Substitutions in a nanobody designed against a TusA family sulfurtransferase

The target is a TusA family sulfurtransferase from Thiomicrospira, possibly one domain of the protein, with the sequence: MFEVDLRGLVCPMPLIRLKKVLVEQRDVAEFKLLLSDRGALKDVPAFCHQAGLDAEVSKDEETLIIWVKRRQNTIEQDKI

The starting nanobody, numbered sequentially like the target and not by an antibody scheme, is: EVQLVESGGGLVQPGGSLRLSCAASGRDFSSDDVGWFRQAPGQEREFVALIFVDIGYMDYSDSAKGRFTISRDNAKNTVYLQMNSLKPEDTGVYFCAAFDFEPEEDLYWGQGTQVTVSS

The predicted pose of the binder on its target:
Amino acid sequence: MFEVDLRGLVCPMPLIRLKKVLVEQRDVAEFKLLLSDRGALKDVPAFCHQAGLDAEVSKDEETLIIWVKRRQNTIEQDKI
Amino acid sequence: EVQLVESGGGLVQPGGSLRLSCAASGRDFSSDDVGWFRQAPGQEREFVALIFVDIGYMDYSDSAKGRFTISRDNAKNTVYLQMNSLKPEDTGVYFCAAFDFEPEEDLYWGQGTQVTVSS
Repeated sequence: MFEVDLRGLVCPMPLIRLKKVLVEQRDVAEFKLLLSDRGALKDVPAFCHQAGLDAEVSKDEETLIIWVKRRQNTIEQDKI
Repeated sequence: EVQLVESGGGLVQPGGSLRLSCAASGRDFSSDDVGWFRQAPGQEREFVALIFVDIGYMDYSDSAKGRFTISRDNAKNTVYLQMNSLKPEDTGVYFCAAFDFEPEEDLYWGQGTQVTVSS
């Protein structure tokens, strides 16, 4: 599990940072995103769907969390 | 010497259309994530649209969705913003920006192009 703190960032920066982390961390299967911008609740899952990644929205107290997971049946070269 | 140059702005009536261009020199734009931003007088610069280099994912602000389309032509080293159904609220200076995340997240801005929507 790799934690990515994106709190304080507003559109489009959470997506830009997530993409950078995905590219740099090809061997990591699961990412925990910490967010404060509610716009990311639509943007991140939409990006993940197009990128071949799973996204699951949750909430831990007052923090918005999105879990991003690389798909098991994806060859190591998923789209990102 | 990275230079981003926006063009295509102008005066247009409400309901009209404009196509903005962002051309780059001194940099291979085909490896950048690119965004459009706008700024009205007395306002902060706001996000309009984004296109990723990788999977071609596109994102839009709420005000742009359904009316604006971002696109990329790598052969011309150019990114476009097609703006339809323009409203007076769309008036402002439009900037393109390139996000360079190697080795850091640097942001390069153009000089801007004026868009004015008025009867």

All structures and effects on binding described here are computed, not measured, and may be mistaken.

The first trial combines Phe101Val/Pro103Gly in the binder's CDR3, where Phe101 rests against target Lys19 and Lys20 and Pro103 grazes Lys20. Predicted affinity is essentially unchanged, and the starting design remains the parent sequence. Val101 makes a backbone hydrogen bond to Lys20, while Gly103 has no lasting contact. The new bond may offset the loss of the ring.

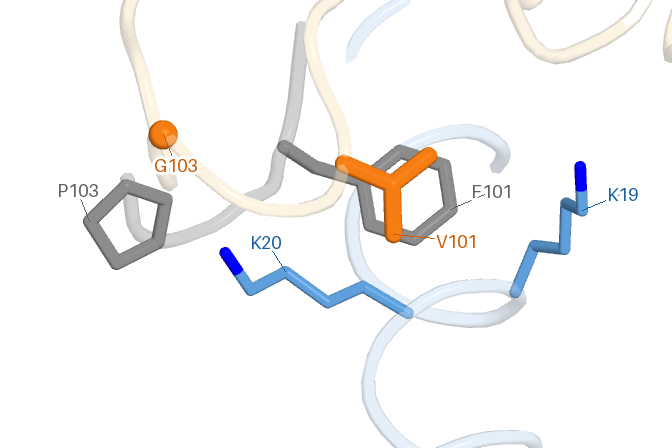
Phe101Val/Pro103Gly beside target Lys19 and Lys20, with old side chains gray, new ones orange and target residues blue. Here and below, any dashes link polar atoms that lie close in one sampled model; some don't hold up in repeat predictions, and the text doesn't count them.

Pro103Val, tried alone, replaces the same proline at the fringe of target Lys20. It makes no appreciable difference to predicted binding and is not kept. Valine forms no persistent contact, which suggests that this position contributes little to the interface.

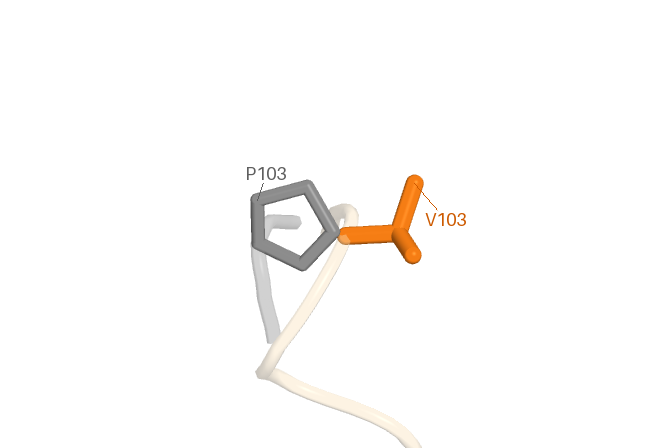
Pro103Val, with no target residue near enough to be drawn.

In the binder's CDR2, Gly56Asp adds a carboxylate where glycine only brushes target Gln50. Predicted affinity stays about level, so glycine is retained. Asp56 is just as marginal a neighbor of Gln50. Binder Ile55 loses its backbone hydrogen bond to Gln50 and its contact with target Lys79, and binder Asp54 no longer lies snugly against target Lys19, apparently at little net cost.

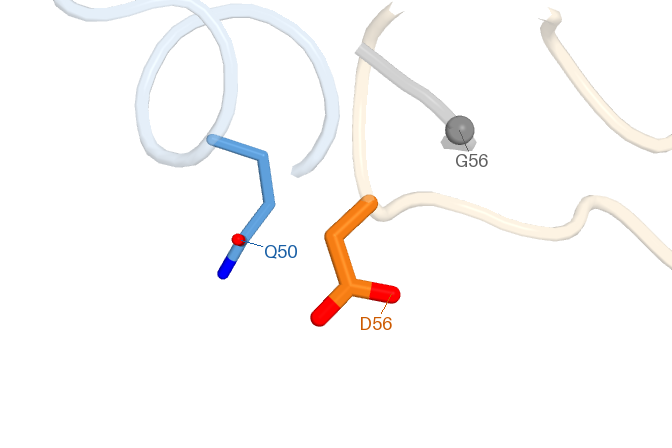
Gly56Asp next to target Gln50.

Tyr57Asp alters a CDR2 residue that lies against target Leu15, Ala46, Phe47 and Gln50 and hydrogen bonds to the backbone of target Asp43. Predicted binding is far weaker, and the substitution is discarded. The variant cannot be placed on the target with confidence, so its contacts are unknown. A short, charged side chain probably cannot cover this largely nonpolar helical surface, and it would also bring negative charge near Asp43.

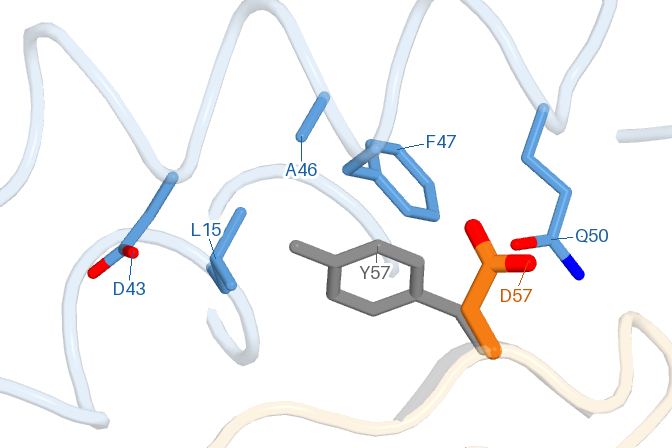
Tyr57Asp laid onto the earlier design's pose, with target Leu15, Asp43, Ala46, Phe47 and Gln50.

Tyr57Phe/Asp59Arg changes that tyrosine together with CDR2 Asp59, which touches target Leu15 and sits close to the like charge of target Asp43. The pair has higher predicted affinity and becomes the parent sequence. Phe57 keeps the ring's contacts but gives up the hydrogen bond. Arg59 forms a salt bridge with Asp43 and reaches target Cys11 and Leu15. Elsewhere, binder Gly56 gains a backbone hydrogen bond to target Gln50, while the salt bridge from binder Glu105 to target Arg17 lapses. Turning repulsion into attraction is a plausible benefit, although this trial cannot divide the credit between the substitutions.

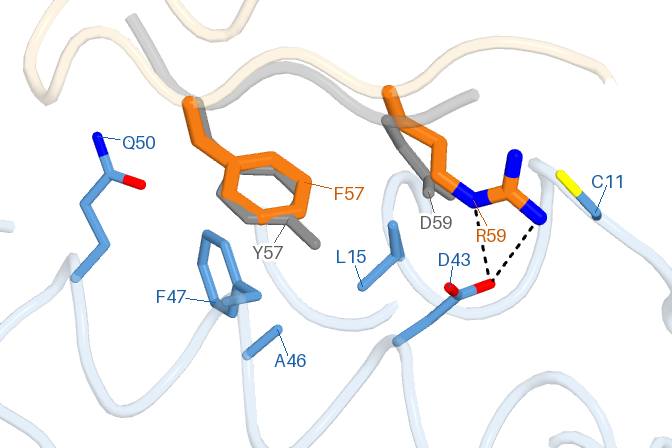
Tyr57Phe/Asp59Arg among target Cys11, Leu15, Asp43, Ala46, Phe47 and Gln50.

Ile55Val shortens a CDR2 side chain that contacts helical Phe47 and Ala51 and loop residues Lys79 and Ile80 of the target, and whose backbone hydrogen bonds to Gln50. Predicted affinity is lower, so isoleucine stays. Val55 keeps the hydrogen bond and touches Gln50 and Ala51, but loses the other side-chain contacts, and the bond from binder Gly56 disappears. Isoleucine's extra carbon may help fill the space between helix and loop.

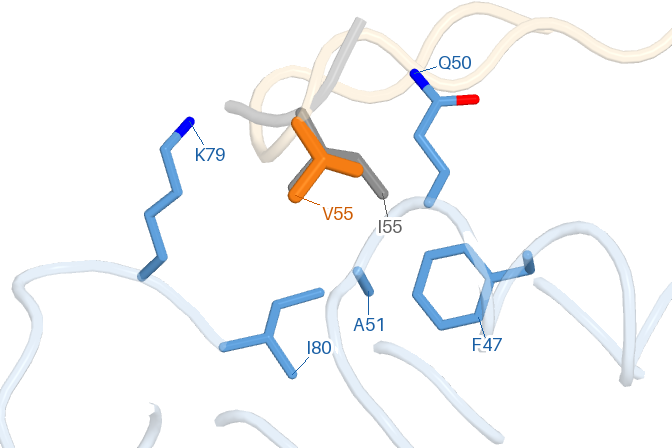
Ile55Val with target Phe47, Gln50, Ala51, Lys79 and Ile80.

Glu104Leu removes a charge from CDR3 at a position that only skims target Lys20. Predicted binding is much the same, and the parent sequence stands. Leu104 makes a similarly faint contact with target Arg17, so neither side chain seems much engaged in this background.

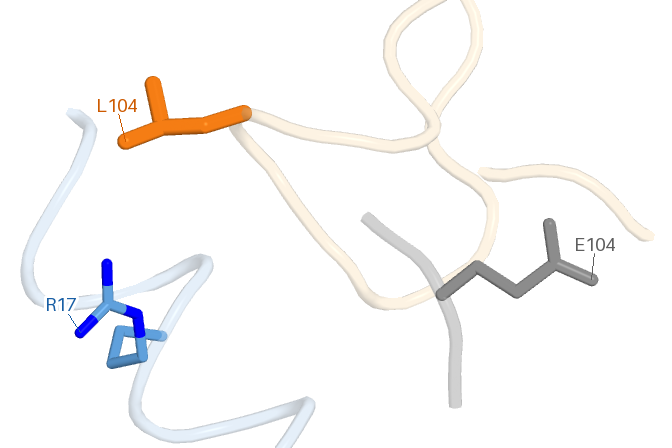
Glu104Leu near target Arg17, with the old binder laid onto the new pose.

Asp33Tyr, in CDR1, replaces an aspartate that forms a salt bridge with target Lys19. The variant is predicted to bind more weakly and is set aside. Tyr33 leans against target Ile16 instead, and this nonpolar contact apparently does not repay the loss of the charge pair.

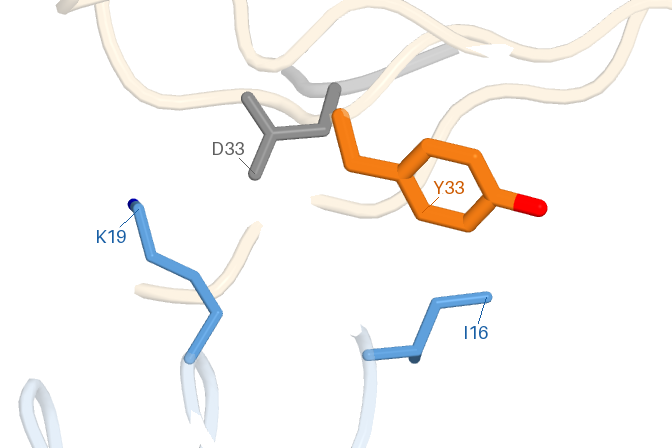
Asp33Tyr with target Ile16 and Lys19.

Nearby in CDR1, Ser31Ala removes the hydroxyl of a residue with no sustained target contact. Predicted affinity is higher, and this variant becomes the parent sequence. Ala31 does not engage the target either, so the contacts do not explain the gain. An effect on the shape of the loop is possible.

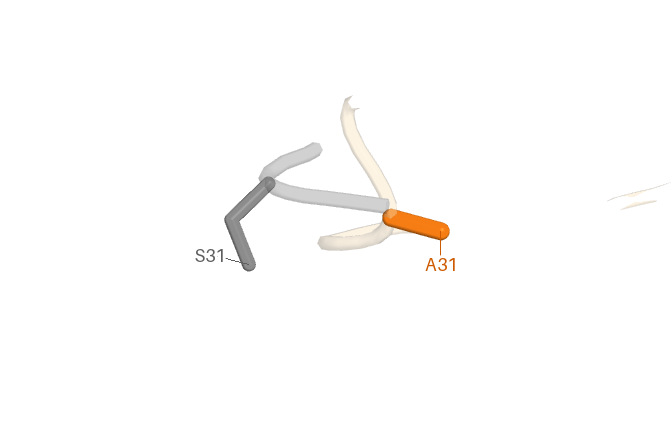
Ser31Ala, with no target residue within drawing range.

Phe57Trp/Phe101Gln replaces two of the binder's rings, the first set against target Leu15, Ala46, Phe47 and Gln50 and the second against target Lys19 and Lys20. Predicted affinity is much lower, and neither substitution is kept. Trp57 touches the same residues as phenylalanine, but Gln101 only grazes target Lys19 and Val23, and binder Gly56 loses its hydrogen bond to Gln50. The bulkier indole may displace CDR2, or glutamine may cover the lysines poorly. The two effects cannot be separated here.

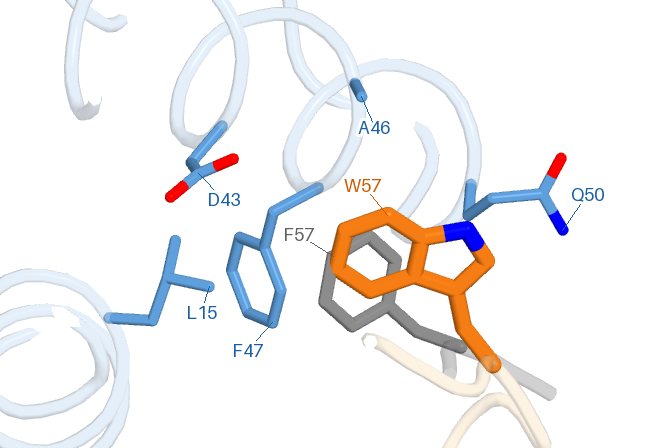
Phe57Trp with target Leu15, Asp43, Ala46, Phe47 and Gln50.

Glu104Leu is tried again, now alongside Ala31, with the glutamate still at the edge of target Lys20. In this background predicted binding is weaker, so glutamate is retained. Leu104 settles against target Lys20 and Glu24, which shows that added contact need not help. A nonpolar group may be a poor match for these charged residues, but the earlier neutral result suggests that any penalty depends on context.

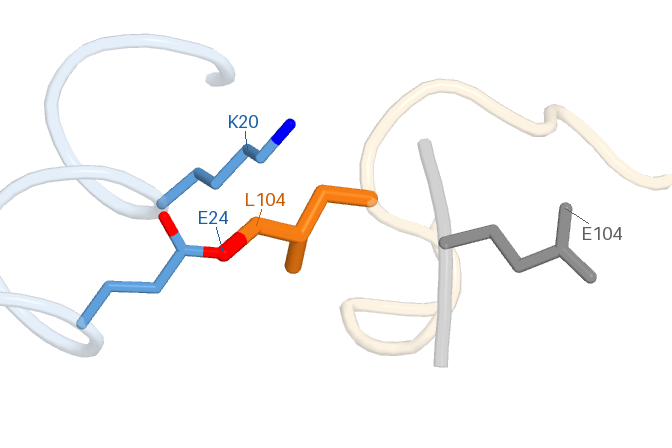
Glu104Leu beside target Lys20 and Glu24.

Asp54Tyr substitutes the CDR2 aspartate that, like binder Asp33, forms a salt bridge with target Lys19. Lower predicted affinity follows, and the parent sequence is unchanged. Tyr54 lies against target Lys79 and Ile80, and the hydrogen bond from binder Gly56 is lost. As at position 33, the charge pair with Lys19 appears to be worth more than a new aromatic contact.

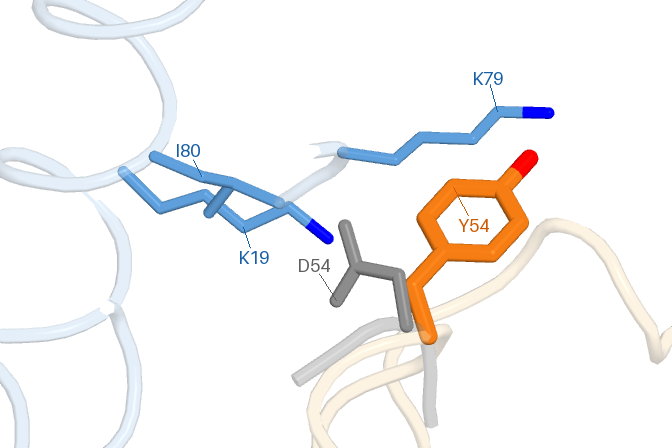
Asp54Tyr with target Lys19, Lys79 and Ile80.

Ile55Val/Phe101Tyr shortens the isoleucine between the target's Phe47 helix and Lys79 loop, and adds a hydroxyl to the CDR3 ring over target Lys19 and Lys20. The combination is predicted to bind more weakly and is not carried forward. This time Val55 keeps the isoleucine's partners, and Tyr101 adds target Ile16. However, binder Gly56 again loses its hydrogen bond, and framework Phe37 leaves target Pro12. Valine was unfavorable alone and could account for the result, although a shorter reach cannot be the whole explanation. The effect of Tyr101 remains uncertain.

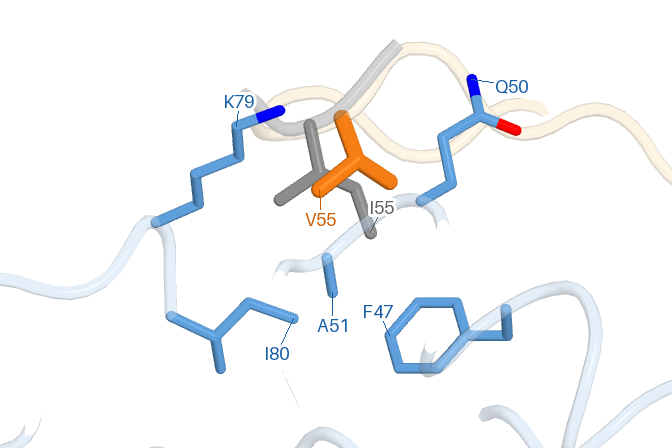
Ile55Val among target Phe47, Gln50, Ala51, Lys79 and Ile80.

Phe57Tyr restores the starting residue on the ring that contacts target Leu15, Ala46, Phe47 and Gln50, while leaving binder Arg59 in place. Predicted affinity is lower, so phenylalanine remains. Tyr57 has the same neighbors but does not recover its hydrogen bond to the backbone of target Asp43, and binder Phe101 comes away from target Lys19 and Lys20. A hydroxyl without a partner may be costly here. This isolated change supports a preference for phenylalanine over tyrosine when Arg59 is present.

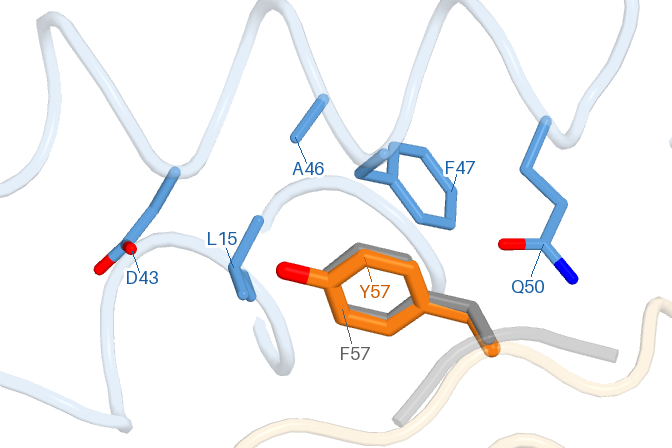
Phe57Tyr with target Leu15, Asp43, Ala46, Phe47 and Gln50.

Phe29Gln puts a polar side chain in place of a CDR1 ring that has no regular contact with the target. Predicted binding is stronger, and the variant is adopted as the parent sequence. Gln29 also stays clear of the target, and the only change at the interface is that binder Phe101 leaves target Lys19. The contacts offer no explanation, so any benefit is presumably indirect.

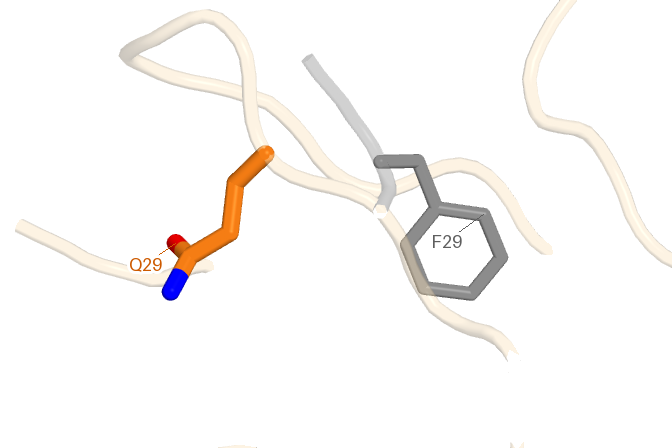
Phe29Gln, with no target residue close enough to appear.

Phe52Ser removes a CDR2 ring that sits against target Leu15, Lys19 and Phe47. Predicted affinity is far lower, and phenylalanine is kept. Ser52 hydrogen bonds to Lys19 but loses the nonpolar contacts, while binder Leu50 and Phe101 pick up target Ile16 and Lys19, respectively. These gains seem unable to replace a large hydrophobic group in the middle of the site.

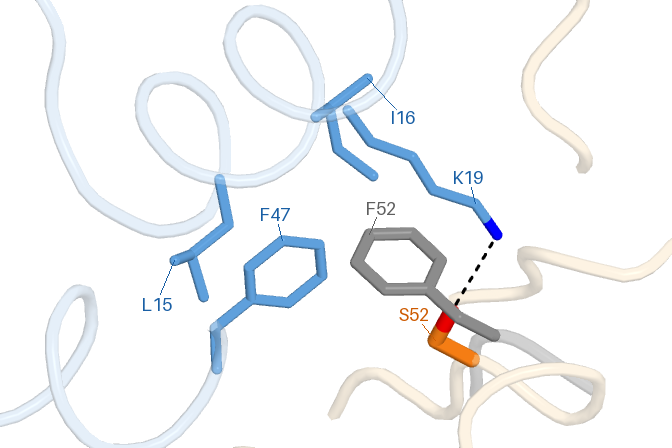
Phe52Ser with target Leu15, Ile16, Lys19 and Phe47.

Phe57His places a smaller, more polar ring where phenylalanine meets target Leu15, Ala46, Phe47 and Gln50. Predicted binding is about as strong as before, and the parent sequence is retained. His57 stays against Ala46 and Phe47 and hydrogen bonds to Gln50, while binder Arg59 takes up contact with Leu15, and binder Ile55 loses its backbone bond to Gln50. The position seems to accept a polar ring when its polar group finds a partner.

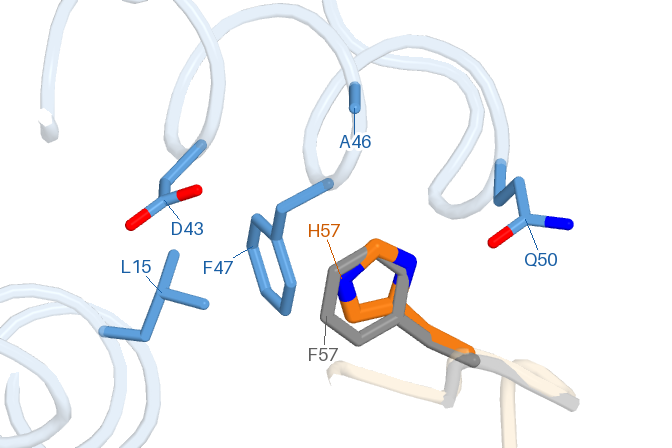
Phe57His with target Leu15, Asp43, Ala46, Phe47 and Gln50.

Phe52Asp/Asp54Gly replaces both the ring against target Leu15, Lys19 and Phe47 and the neighboring CDR2 aspartate paired with Lys19. The variant has much weaker predicted binding and is discarded. Asp52 takes over the salt bridge, Gly54 makes no lasting contact, and binder Ile55 loses its hold on target Gln50 and Lys79. Either substitution could contribute, but the result agrees with Phe52Ser in suggesting that a polar link to Lys19 cannot stand in for the ring.

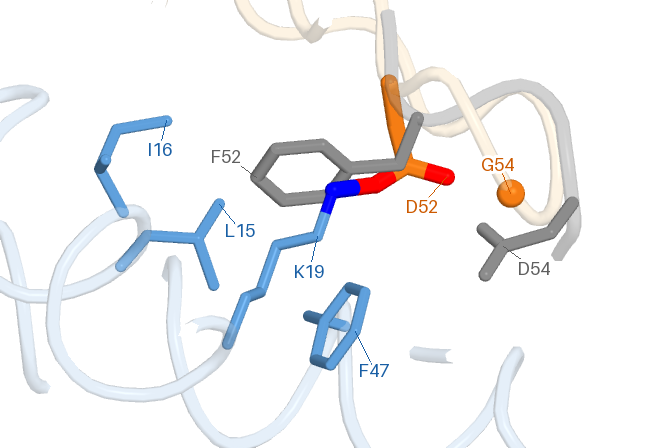
Phe52Asp/Asp54Gly with target Leu15, Ile16, Lys19 and Phe47.

The best design overall carries Phe29Gln/Ser31Ala/Tyr57Phe/Asp59Arg. Its predicted affinity is far higher than that of the starting nanobody, and its interface is modelled with confidence. Its sequence is: EVQLVESGGGLVQPGGSLRLSCAASGRDQSADDVGWFRQAPGQEREFVALIFVDIGFMRYSDSAKGRFTISRDNAKNTVYLQMNSLKPEDTGVYFCAAFDFEPEEDLYWGQGTQVTVSS

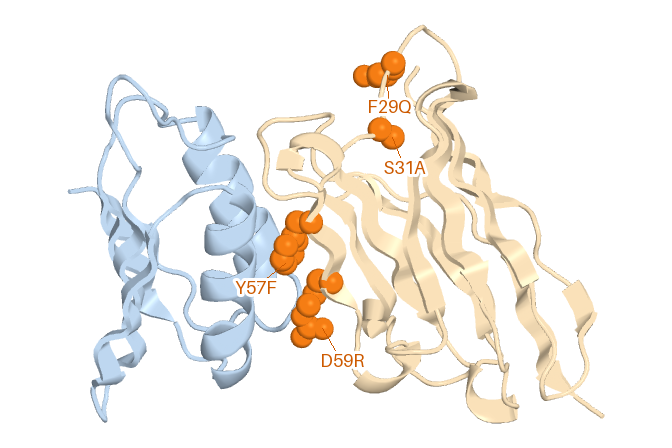
The whole final complex, with the target pale blue, the binder pale orange and side chains that differ from the start as orange spheres.

The predictions favor a binder that covers the target's helical face with nonpolar side chains and matches the charges around it. CDR2 carries most of this interface. Phenylalanine suits position 52, against target Leu15, Lys19 and Phe47, and position 57, against target Leu15, Ala46, Phe47 and Gln50, where histidine does about as well. Isoleucine is preferred to valine at 55, between the target's helix and its Lys79 and Ile80. Aspartates at 33 and 54 pair with target Lys19, and arginine at 59 pairs with target Asp43, although the arginine was never tested alone. In the final model, framework Phe37 and Phe47 and CDR2 Leu50 cover target Pro12, binder Phe99 meets target Ile16 and Lys20, and binder Glu105 again forms a salt bridge with target Arg17. None of these last binder positions was varied.

Away from direct contact, the predictions favor Gln29 and Ala31 for reasons that remain unclear, and are largely indifferent to the changes tried at 56 and 103. They weigh against small polar residues at 52, aspartate at 57, tyrosine at 57 alongside Arg59, and trading either Lys19 salt bridge for a tyrosine. Leucine at 104 brings no predicted benefit, and Phe57Trp/Phe101Gln is best avoided as a pair.